The target, a Toll/interleukin-1 receptor domain-containing protein from a Verrucomicrobiota bacterium, poses a mixed chemical problem. Its site combines aromatic rings on helices with loops rich in polar groups, so an antibody must cover greasy surfaces while replacing the hydrogen bonds that water supplies.

Target sequence: MKVYISHAWQDAALCSVLAKGLQGEGLQVWLPQYEIYPGDNWAEKVAQALNESAAMVLLLTPAALNSPNVQWELGFALGNIAYEHRVISVLVGSEEKVPLAGLPGVLRRLPFIRIAGAAEIEQAVQHICHSLAAAA

Starting antibody Fv, heavy and light chains: VH: QVQLQQSGAELVRPGASVTLSCKASGYNFTSSDMHWVKQTPVHGLEWIGTIYPKKGVTAYNQKFKGKAILTAGKSSSTAYMELRSLTSEDSAVYYCTGSHDGRIYWGQGTLVTVSA VL: DVVMTQTPLSLPVSLGDQASISCRSSQSLLLKKGINALHWYLQKPGQSPNLLIYKGSERASGVPDRFSGSGSGTDFTLKISRVEAEDLGVYFCSQAMGIDLTFGGGTKLEIK

Folding the sequences together gives this model.
């Protein structure tokens, strides 16, 4: 089972910790910054990866809120109505820094978890795994 | 052969809007991202935003949110950028650019001059 | 996000000299399989940017072998082994790791 992790460049270290945790649960992880090469068709690569993935994990930090890559990837996923229920949000930081009200309305109604940072990554891993099992 | 042909130079007044076009040929336009770039002497080359024409999905540089609106005509293989509420700071050369088959292509540029 | 820093800003040379331009990224541009997400462009007067080097070191079609790109991760160099008159213009590096494009500030190559 594969998951797509949408994340900002600034969050590469946090994303690596999350990815390792998910891999420890037997999941495959697809990361756009390591799978898409210069000259590739970005949209085709993302489309293929989402089709092969059970969900998009949205790693939302203060940096991710302003990330063009995260913005594009999320818009691409939500543009497919079959996929809008396959977005799992992981909010990282306080409500003041990563406000729930700043998310698109469809995501506010979907399962999410808030963590303080890398020290709580196992909570995010368990939430993601539970969400995937519930959708089966 | 891939070609990106941009619309001609624009002379516009402050407060107006203008729409620039970029017509693509020689590749599958609808299935490829198209980027827009602003060039000025002060800031050099600045990415404005990107559109995926097939689904109309866009992403913008935060600096240009609300200033630029990207759209695409799939049947005409043409990308569009509307620049709103023009000021003298919007005077620039604007490029469209994209990639196909491992190569990168640029339009010839469109000069926009905002003059009172 | 990614900041691209070019040096020098202006590079006066004589014909036949070697030229060297540096580009530094605030984040590693190194991808899997040793591929670097960095391009070099030349913009001649009155023209759009033209690709010279992609993936850090691969010459684009039709680019003379006097142009070479090297470096990895955060530090990249463009070299011109023997500058010719047609090499005049502004050189840009750019990162290509995402949907956004980030460019260096440019290096103007000037013939003395």
């Amino acid at each position: 089972m594969k998951v797509y992790i949408s994340h900002a460049w600034q969050d590469a270290a946090l994303c690596s910790v999350l990815a390792k945790g998910l891999q420890g649960e037997g999941l495959q992880v697809w990361l756009p910054q390591y799978e898409i090469y210069p000259g590739d068709n970005w949209a085709e690569k993302v489309a293929q990866a989402l089709n092969e993935s059970a969900a998009m994990v949205l790693l939302l930090t203060p940096a991710a809120l302003n990330s063009p890559n995260v913005q594009w990837e999320l818009g691409f996923a939500l543009g497919n109505i079959a996929y809008e229920h396959r977005v799992i949000s992981v909010l990282v930081g306080s409500e003041e820094k990563v406000p729930l009200a700043g998310l698109p309305g469809v995501l506010r109604r979907l399962p999410f978890i808030r963590i303080a940072g890398a020290a709580e990554i196992e909570q995010a891993v368990q939430h993601i795994c539970h969400s995937l099992a519930a959708a089966a | 052969q891939v070609q990106l042909q941009q619309s001609g130079a624009e002379l516009v007044r402050p407060g107006a809007s203008v729409t620039l076009s970029c017509k693509a040929s020689g590749y599958n336009f609808t299935s490829s991202d198209m980027h827009w770039v602003k060039q000025t002497p002060v800031h050099g080359l600045e990415w404005i935003g990107t559109i995926y024409p097939k689904k109309g999905v866009t992403a913008y540089n935060q600096k240009f949110k609300g200033k630029a609106i990207l759209t695409a005509g799939k049947s005409s293989s043409t990308a569009y950028m509307e620049l709103r509420s023009l000021t003298s700071e919007d005077s620039a050369v604007y490029y469209c650019t994209g990639s196909h088959d491992g190569r990168i292509y640029w339009g010839q540029g469109t000069l926009v001059t905002v003059s009172a | 996000d990614v900041v691209m820093t070019q040096t020098p800003l202006s590079l006066p040379v004589s014909l036949g000299d070697q030229a060297s331009i540096s580009c530094r990224s605030s984040q590693s541009l190194l991808l899997k399989k040793g591929i670097n997400a960095l391009h070099w462009y030349l913009q001649k007067p009155g023209q759009s940017p033209n690709l010279l080097i992609y993936k850090g070191s691969e010459r684009a079609s039709g680019v003379p072998d006097r142009f070479s790109g090297s470096g990895s991760g955060t530090d990249f160099t463009l070299k011109i082994s023997r500058v010719e008159a047609e090499d005049l213009g502004v050189y840009f590096c750019s990162q290509a790791m995402g949907i956004d494009l980030t460019f260096g500030g440019g290096t103007k190559l000037e013939i003395k």

Numbering runs sequentially along each chain, and antibody residues are marked heavy or light. All structures and outcomes here are computed rather than measured, so real binding may differ.

## Mutant 1: heavy 50

What does heavy Thr50Ile do in CDR-H2?

Prediction: Computed binding goes up. Threonine has no consistent target partner, whereas isoleucine reaches target Trp72, and heavy Ala59 gains contact with target Gln71. A nonpolar branch probably suits the indole ring better than a hydroxyl does. This mutant becomes the running best.

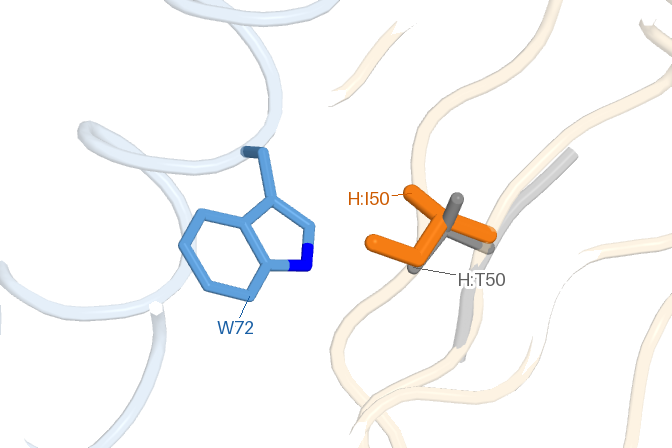
Heavy Thr50Ile beside target Trp72, with the old side chain gray, the new one orange and target residues blue. Here and below, any dashes link polar atoms that lie close in one sampled model; some don't hold up in repeat predictions, and the text doesn't count them.

## Mutant 2: light 99

How does light Ile99Leu fare in CDR-L3?

Prediction: It is predicted to weaken binding. Isoleucine touches target Trp42, Pro68, Asn69 and Trp72, and its backbone hydrogen-bonds to Asn69. Leucine loses Pro68 and that bond, suggesting that its different branching shifts the loop. Isoleucine stays.

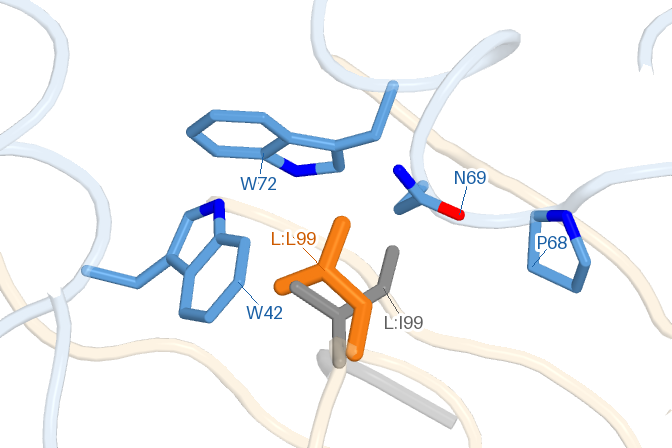
Light Ile99Leu with target Trp42, Pro68, Asn69 and Trp72.

## Mutant 3: light 100

What follows from light Asp100Tyr, next along the loop?

Prediction: Predicted affinity decreases sharply. Both residues lie against target Pro68, so the contacts offer no explanation. Lost charge or added bulk could be responsible, and aspartate is retained.

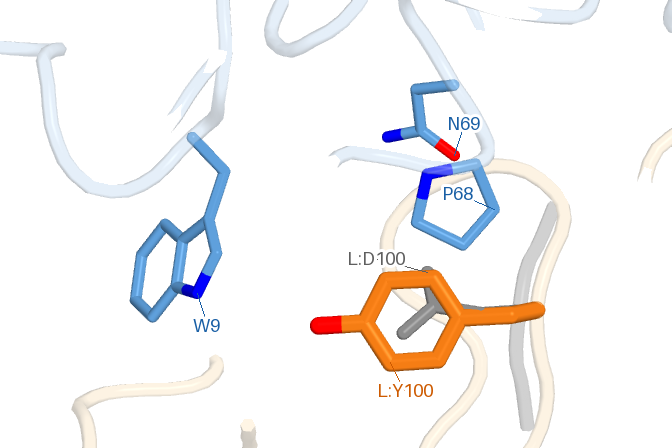
Light Asp100Tyr with target Trp9, Pro68 and Asn69.

## Mutant 4: light 98

What happens when light Gly98Ala adds a methyl group to CDR-L3?

Prediction: Computed binding goes down. Glycine only grazes target Trp42 and Asn69. Alanine makes firmer contact with Asn69, but light Ile99 loses its backbone bond to that residue, and heavy Ala59 leaves target Gln71. The loop may need a conformation that glycine allows, and the substitution is dropped.

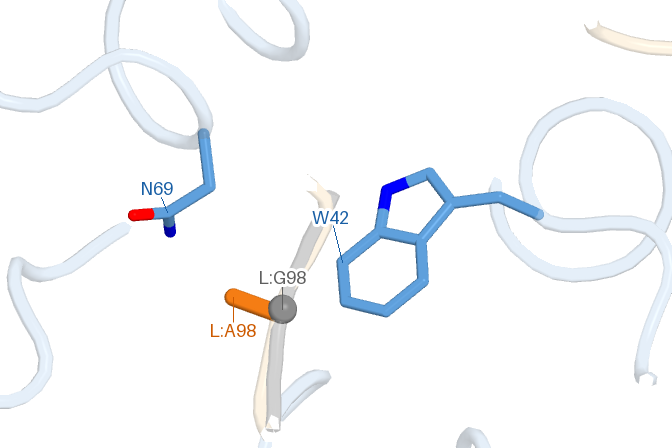
Light Gly98Ala with target Trp42 and Asn69.

## Mutant 5: heavy 52

What is the effect of heavy Tyr52Phe, which removes a hydroxyl from CDR-H2?

Prediction: The substitution is predicted to weaken binding. Either ring meets target Ala43, Trp72 and Phe76. Elsewhere, heavy Lys55 gains target Phe76 while light Lys32 loses target Tyr34. The hydroxyl seems useful, though these contacts do not show why. Tyrosine stays.

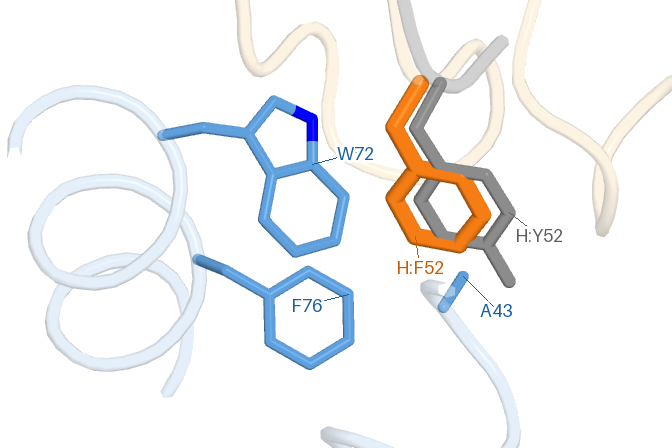
Heavy Tyr52Phe with target Ala43, Trp72 and Phe76.

## Mutant 6: light 100

How does light Asp100Asn, similar in size but neutral, compare?

Prediction: Predicted affinity decreases, although contact with target Pro68 persists. Since asparagine and tyrosine both remove the carboxylate, that group may matter, but no charged partner is evident. Aspartate remains.

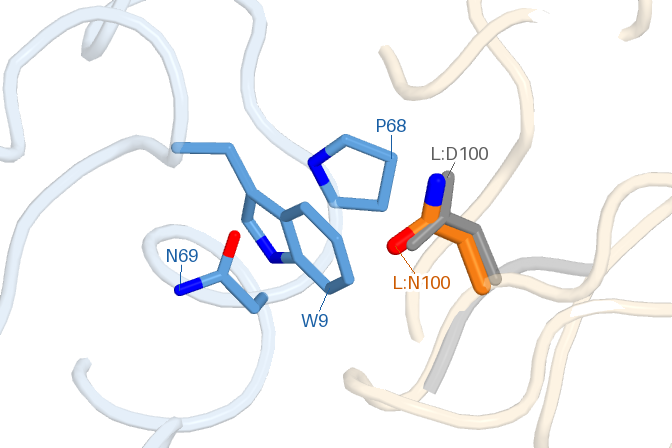
Light Asp100Asn with target Trp9, Pro68 and Asn69.

## Mutant 7: light 32

What does light Lys32Leu do in CDR-L1?

Prediction: Computed binding falls. Lysine spans target Tyr34 and Tyr37, while leucine reaches only Tyr34, and light Lys55 loses target Pro38. A long, positively charged chain plausibly suits this pair of rings, so lysine is kept.

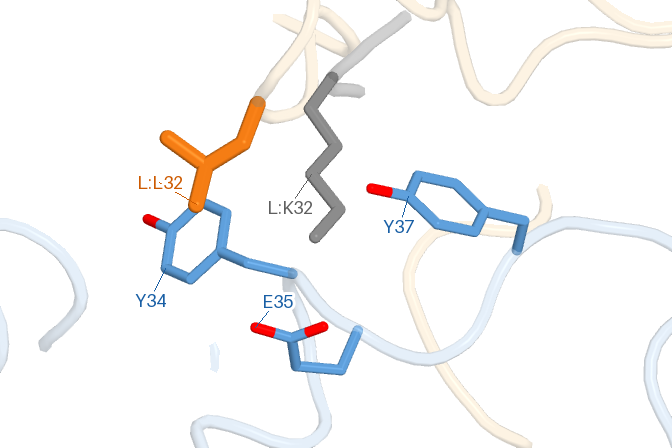
Light Lys32Leu with target Tyr34, Glu35 and Tyr37.

## Mutant 8: light 99

What comes of shortening the side chain with light Ile99Ala?

Prediction: Predicted affinity increases. Alanine gives up target Trp72 but keeps Trp42, Pro68 and the backbone bond to Asn69, unlike leucine, which loses the last two. Heavy Ser32 gains a hydrogen bond to target Asn41, and heavy Tyr52 trades target Phe76 for Glu44 and Ala47. Less bulk may let the heavy chain settle differently. This is the new running best.

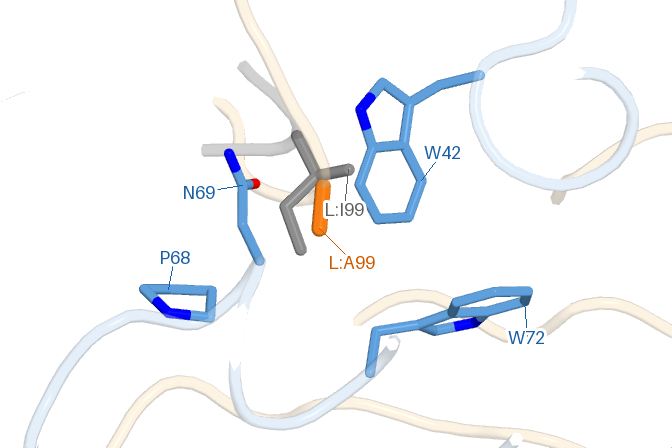
Light Ile99Ala with target Trp42, Pro68, Asn69 and Trp72.

## Mutant 9: heavy 50

How does an aromatic ring fare here, in heavy Ile50Tyr?

Prediction: It is predicted to weaken binding greatly. Isoleucine now just brushes target Trp42 and Trp72. The tyrosine mutant cannot be placed reliably on the target, so crowding is only a guess. Isoleucine stays.

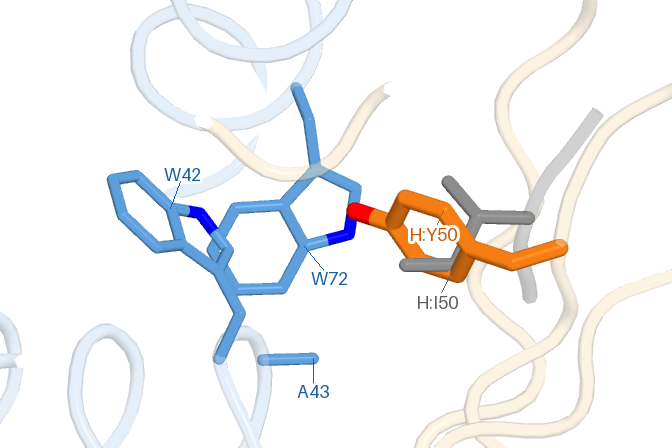
Heavy Ile50Tyr with target Trp42, Ala43 and Trp72.

## Mutant 10: light 98

What does the branched substitution light Gly98Val do?

Prediction: Computed binding goes down. Valine meets target Trp9 in place of glycine's faint contacts with Trp42 and Asn69, while light Ala99 loses target Pro68 and its backbone bond to Asn69. Both replacements at light 98 break that bond, suggesting that glycine helps position its neighbour. Glycine is retained.

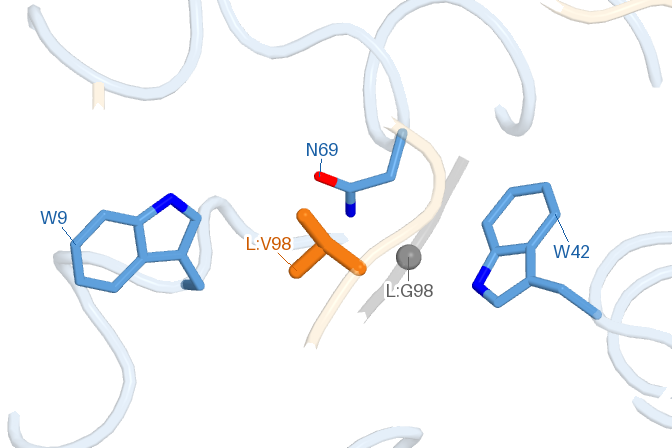
Light Gly98Val with target Trp9, Trp42 and Asn69.

## Mutant 11: light 54

What about light Tyr54Leu, in the framework?

Prediction: Predicted affinity is essentially unchanged. Tyrosine rests against target Pro38 and Gly39 and hydrogen-bonds to their backbone, whereas leucine makes no lasting contact. Those bonds may be worth little more than the bonds to water they replace. The running best keeps tyrosine.

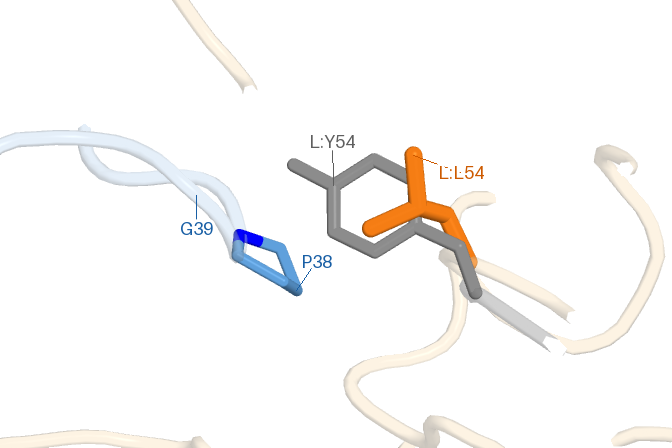
Light Tyr54Leu with target Pro38 and Gly39.

## Mutant 12: heavy 52

What happens when heavy Tyr52Asn swaps the ring for an amide?

Prediction: Computed binding declines. Tyrosine now touches target Ala43, Glu44, Ala47 and Trp72, and hydrogen-bonds to Glu44. Asparagine keeps Ala43 and Trp72 and picks up Phe76, but loses Glu44 and Ala47, probably for lack of reach. New contacts with Trp72 elsewhere accompany lost hydrogen bonds, including that from the heavy Val57 backbone to Trp72. Tyrosine remains.

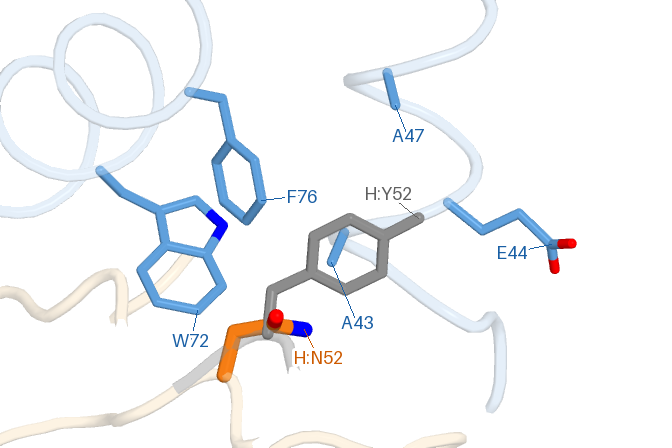
Heavy Tyr52Asn with target Ala43, Glu44, Ala47, Trp72 and Phe76.

## Mutant 13: heavy 99

How does heavy Ser99Ile fare in CDR-H3?

Prediction: The substitution is predicted to strengthen binding. Serine hydrogen-bonds to the backbone of target Asp40; isoleucine instead covers Gly39 and bonds to Asn41 through its own backbone. Heavy Ser32 loses its bond to Asn41, but heavy Asp33 gains contact there and a bond to the target Glu44 backbone. Nonpolar bulk may seat the target loop more snugly. This mutant becomes the running best.

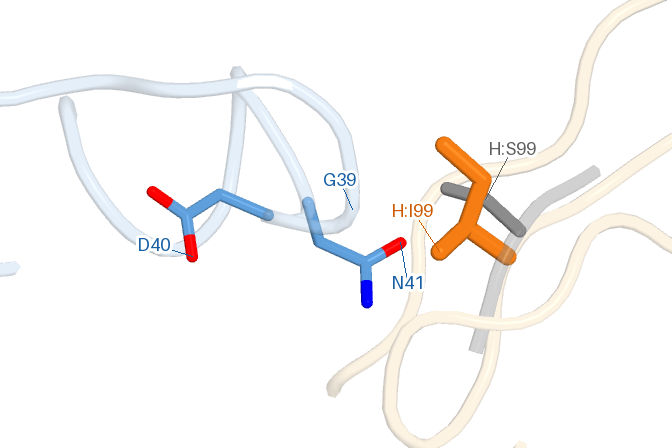
Heavy Ser99Ile with target Gly39, Asp40 and Asn41.

## Mutant 14: heavy 50

What does a smaller, polar ring do, in heavy Ile50His?

Prediction: Predicted affinity drops steeply. Isoleucine sits lightly against target Ala43 and Trp72. Histidine engages Trp42 and Trp72, but heavy Asp33 loses its bonds to target Asn41 and the Trp42 backbone. Together with tyrosine, this suggests that rings fit poorly here. Isoleucine is kept.

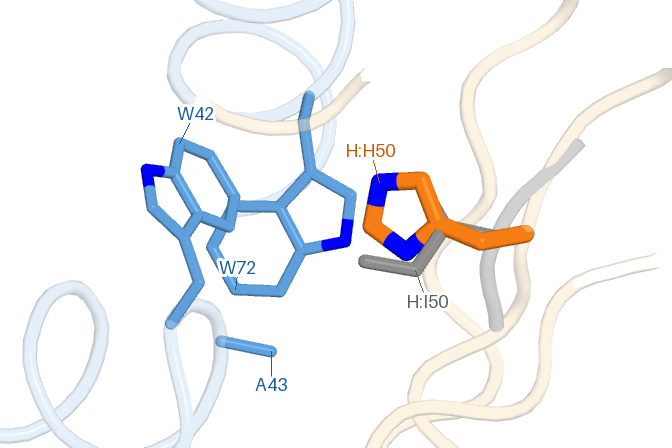
Heavy Ile50His with target Trp42, Ala43 and Trp72.

## Mutant 15: heavy 52

What follows from heavy Tyr52Thr, with its hydroxyl on a short stem?

Prediction: Computed binding goes down markedly. Threonine hydrogen-bonds to target Trp72 but gives up tyrosine's contacts with Ala43, Glu44 and Ala47. Heavy Asp33 again loses its bonds to target Asn41 and Trp42. Taken with phenylalanine and asparagine, this implies that ring and hydroxyl both matter. Tyrosine stays.

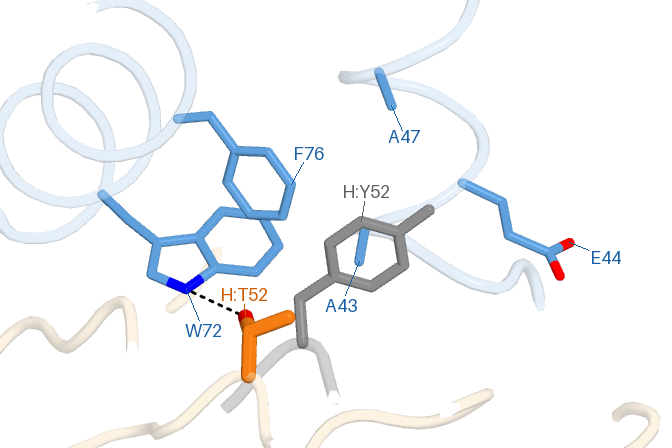
Heavy Tyr52Thr with target Ala43, Glu44, Ala47, Trp72 and Phe76.

## Mutant 16: heavy 33

What does heavy Asp33Tyr do in CDR-H1?

Prediction: It is predicted to weaken binding severely. Aspartate hydrogen-bonds to the backbone of target Trp42, Ala43 and Glu44, probably capping exposed amide groups at the start of a helix. Tyrosine instead bonds to the Asp40 backbone and touches Asn41, Trp42 and Trp72, while heavy Tyr52 loses target Glu44 and Ala47. Aromatic contact apparently cannot replace the cap, and aspartate remains.

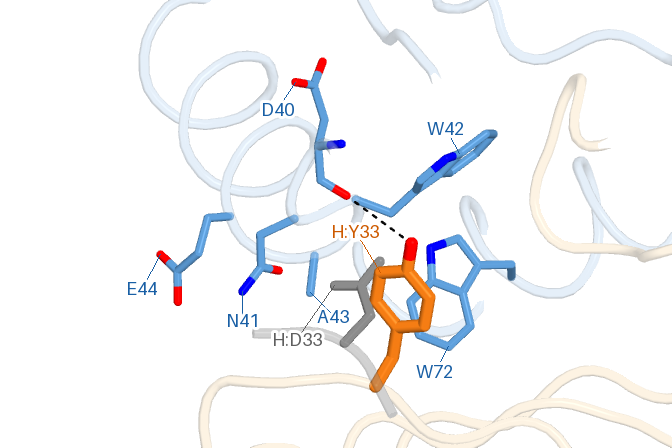
Heavy Asp33Tyr with target Asp40, Asn41, Trp42, Ala43, Glu44 and Trp72.

## The resulting design

Mutant 13 is the overall best, carrying heavy Thr50Ile, light Ile99Ala and heavy Ser99Ile. Its interface is confidently modelled, and its predicted affinity is far above that of the starting antibody.

Final sequences: VH: QVQLQQSGAELVRPGASVTLSCKASGYNFTSSDMHWVKQTPVHGLEWIGIIYPKKGVTAYNQKFKGKAILTAGKSSSTAYMELRSLTSEDSAVYYCTGIHDGRIYWGQGTLVTVSA VL: DVVMTQTPLSLPVSLGDQASISCRSSQSLLLKKGINALHWYLQKPGQSPNLLIYKGSERASGVPDRFSGSGSGTDFTLKISRVEAEDLGVYFCSQAMGADLTFGGGTKLEIK

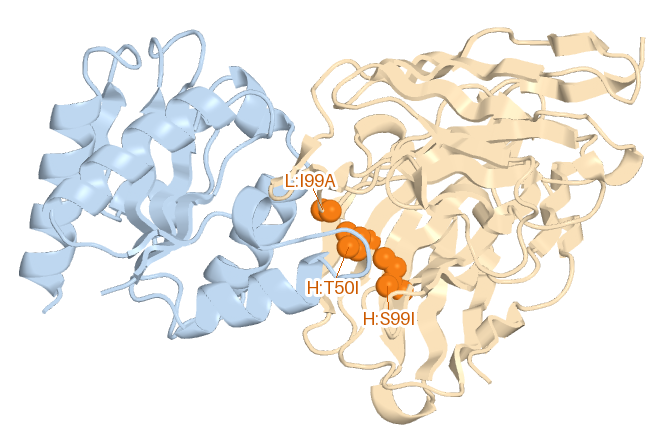
The whole final complex, with the target pale blue, the antibody pale orange and side chains that differ from the start as orange spheres.

## What this target wants

The predictions favor a heavy chain with a compact carboxylate at 33, facing the backbone of target Trp42 to Glu44, and tyrosine at 52, spanning Ala43, Glu44, Ala47 and Trp72. They favor branched nonpolar side chains at heavy 50, near target Trp72, and heavy 99, over target Gly39.

On the light chain, they favor glycine at 98, alanine at 99 and aspartate at 100 around target Pro68 and Asn69, with the backbone bond to Asn69 intact. Lysine suits light 32, beside target Tyr34 and Tyr37, while light 54 tolerates leucine.

They argue against rings at heavy 33, heavy 50 and light 100, short polar residues at heavy 52, and added bulk at light 98. Extra contact with the target's tryptophans appears to be a poor trade when it costs backbone hydrogen bonds nearby.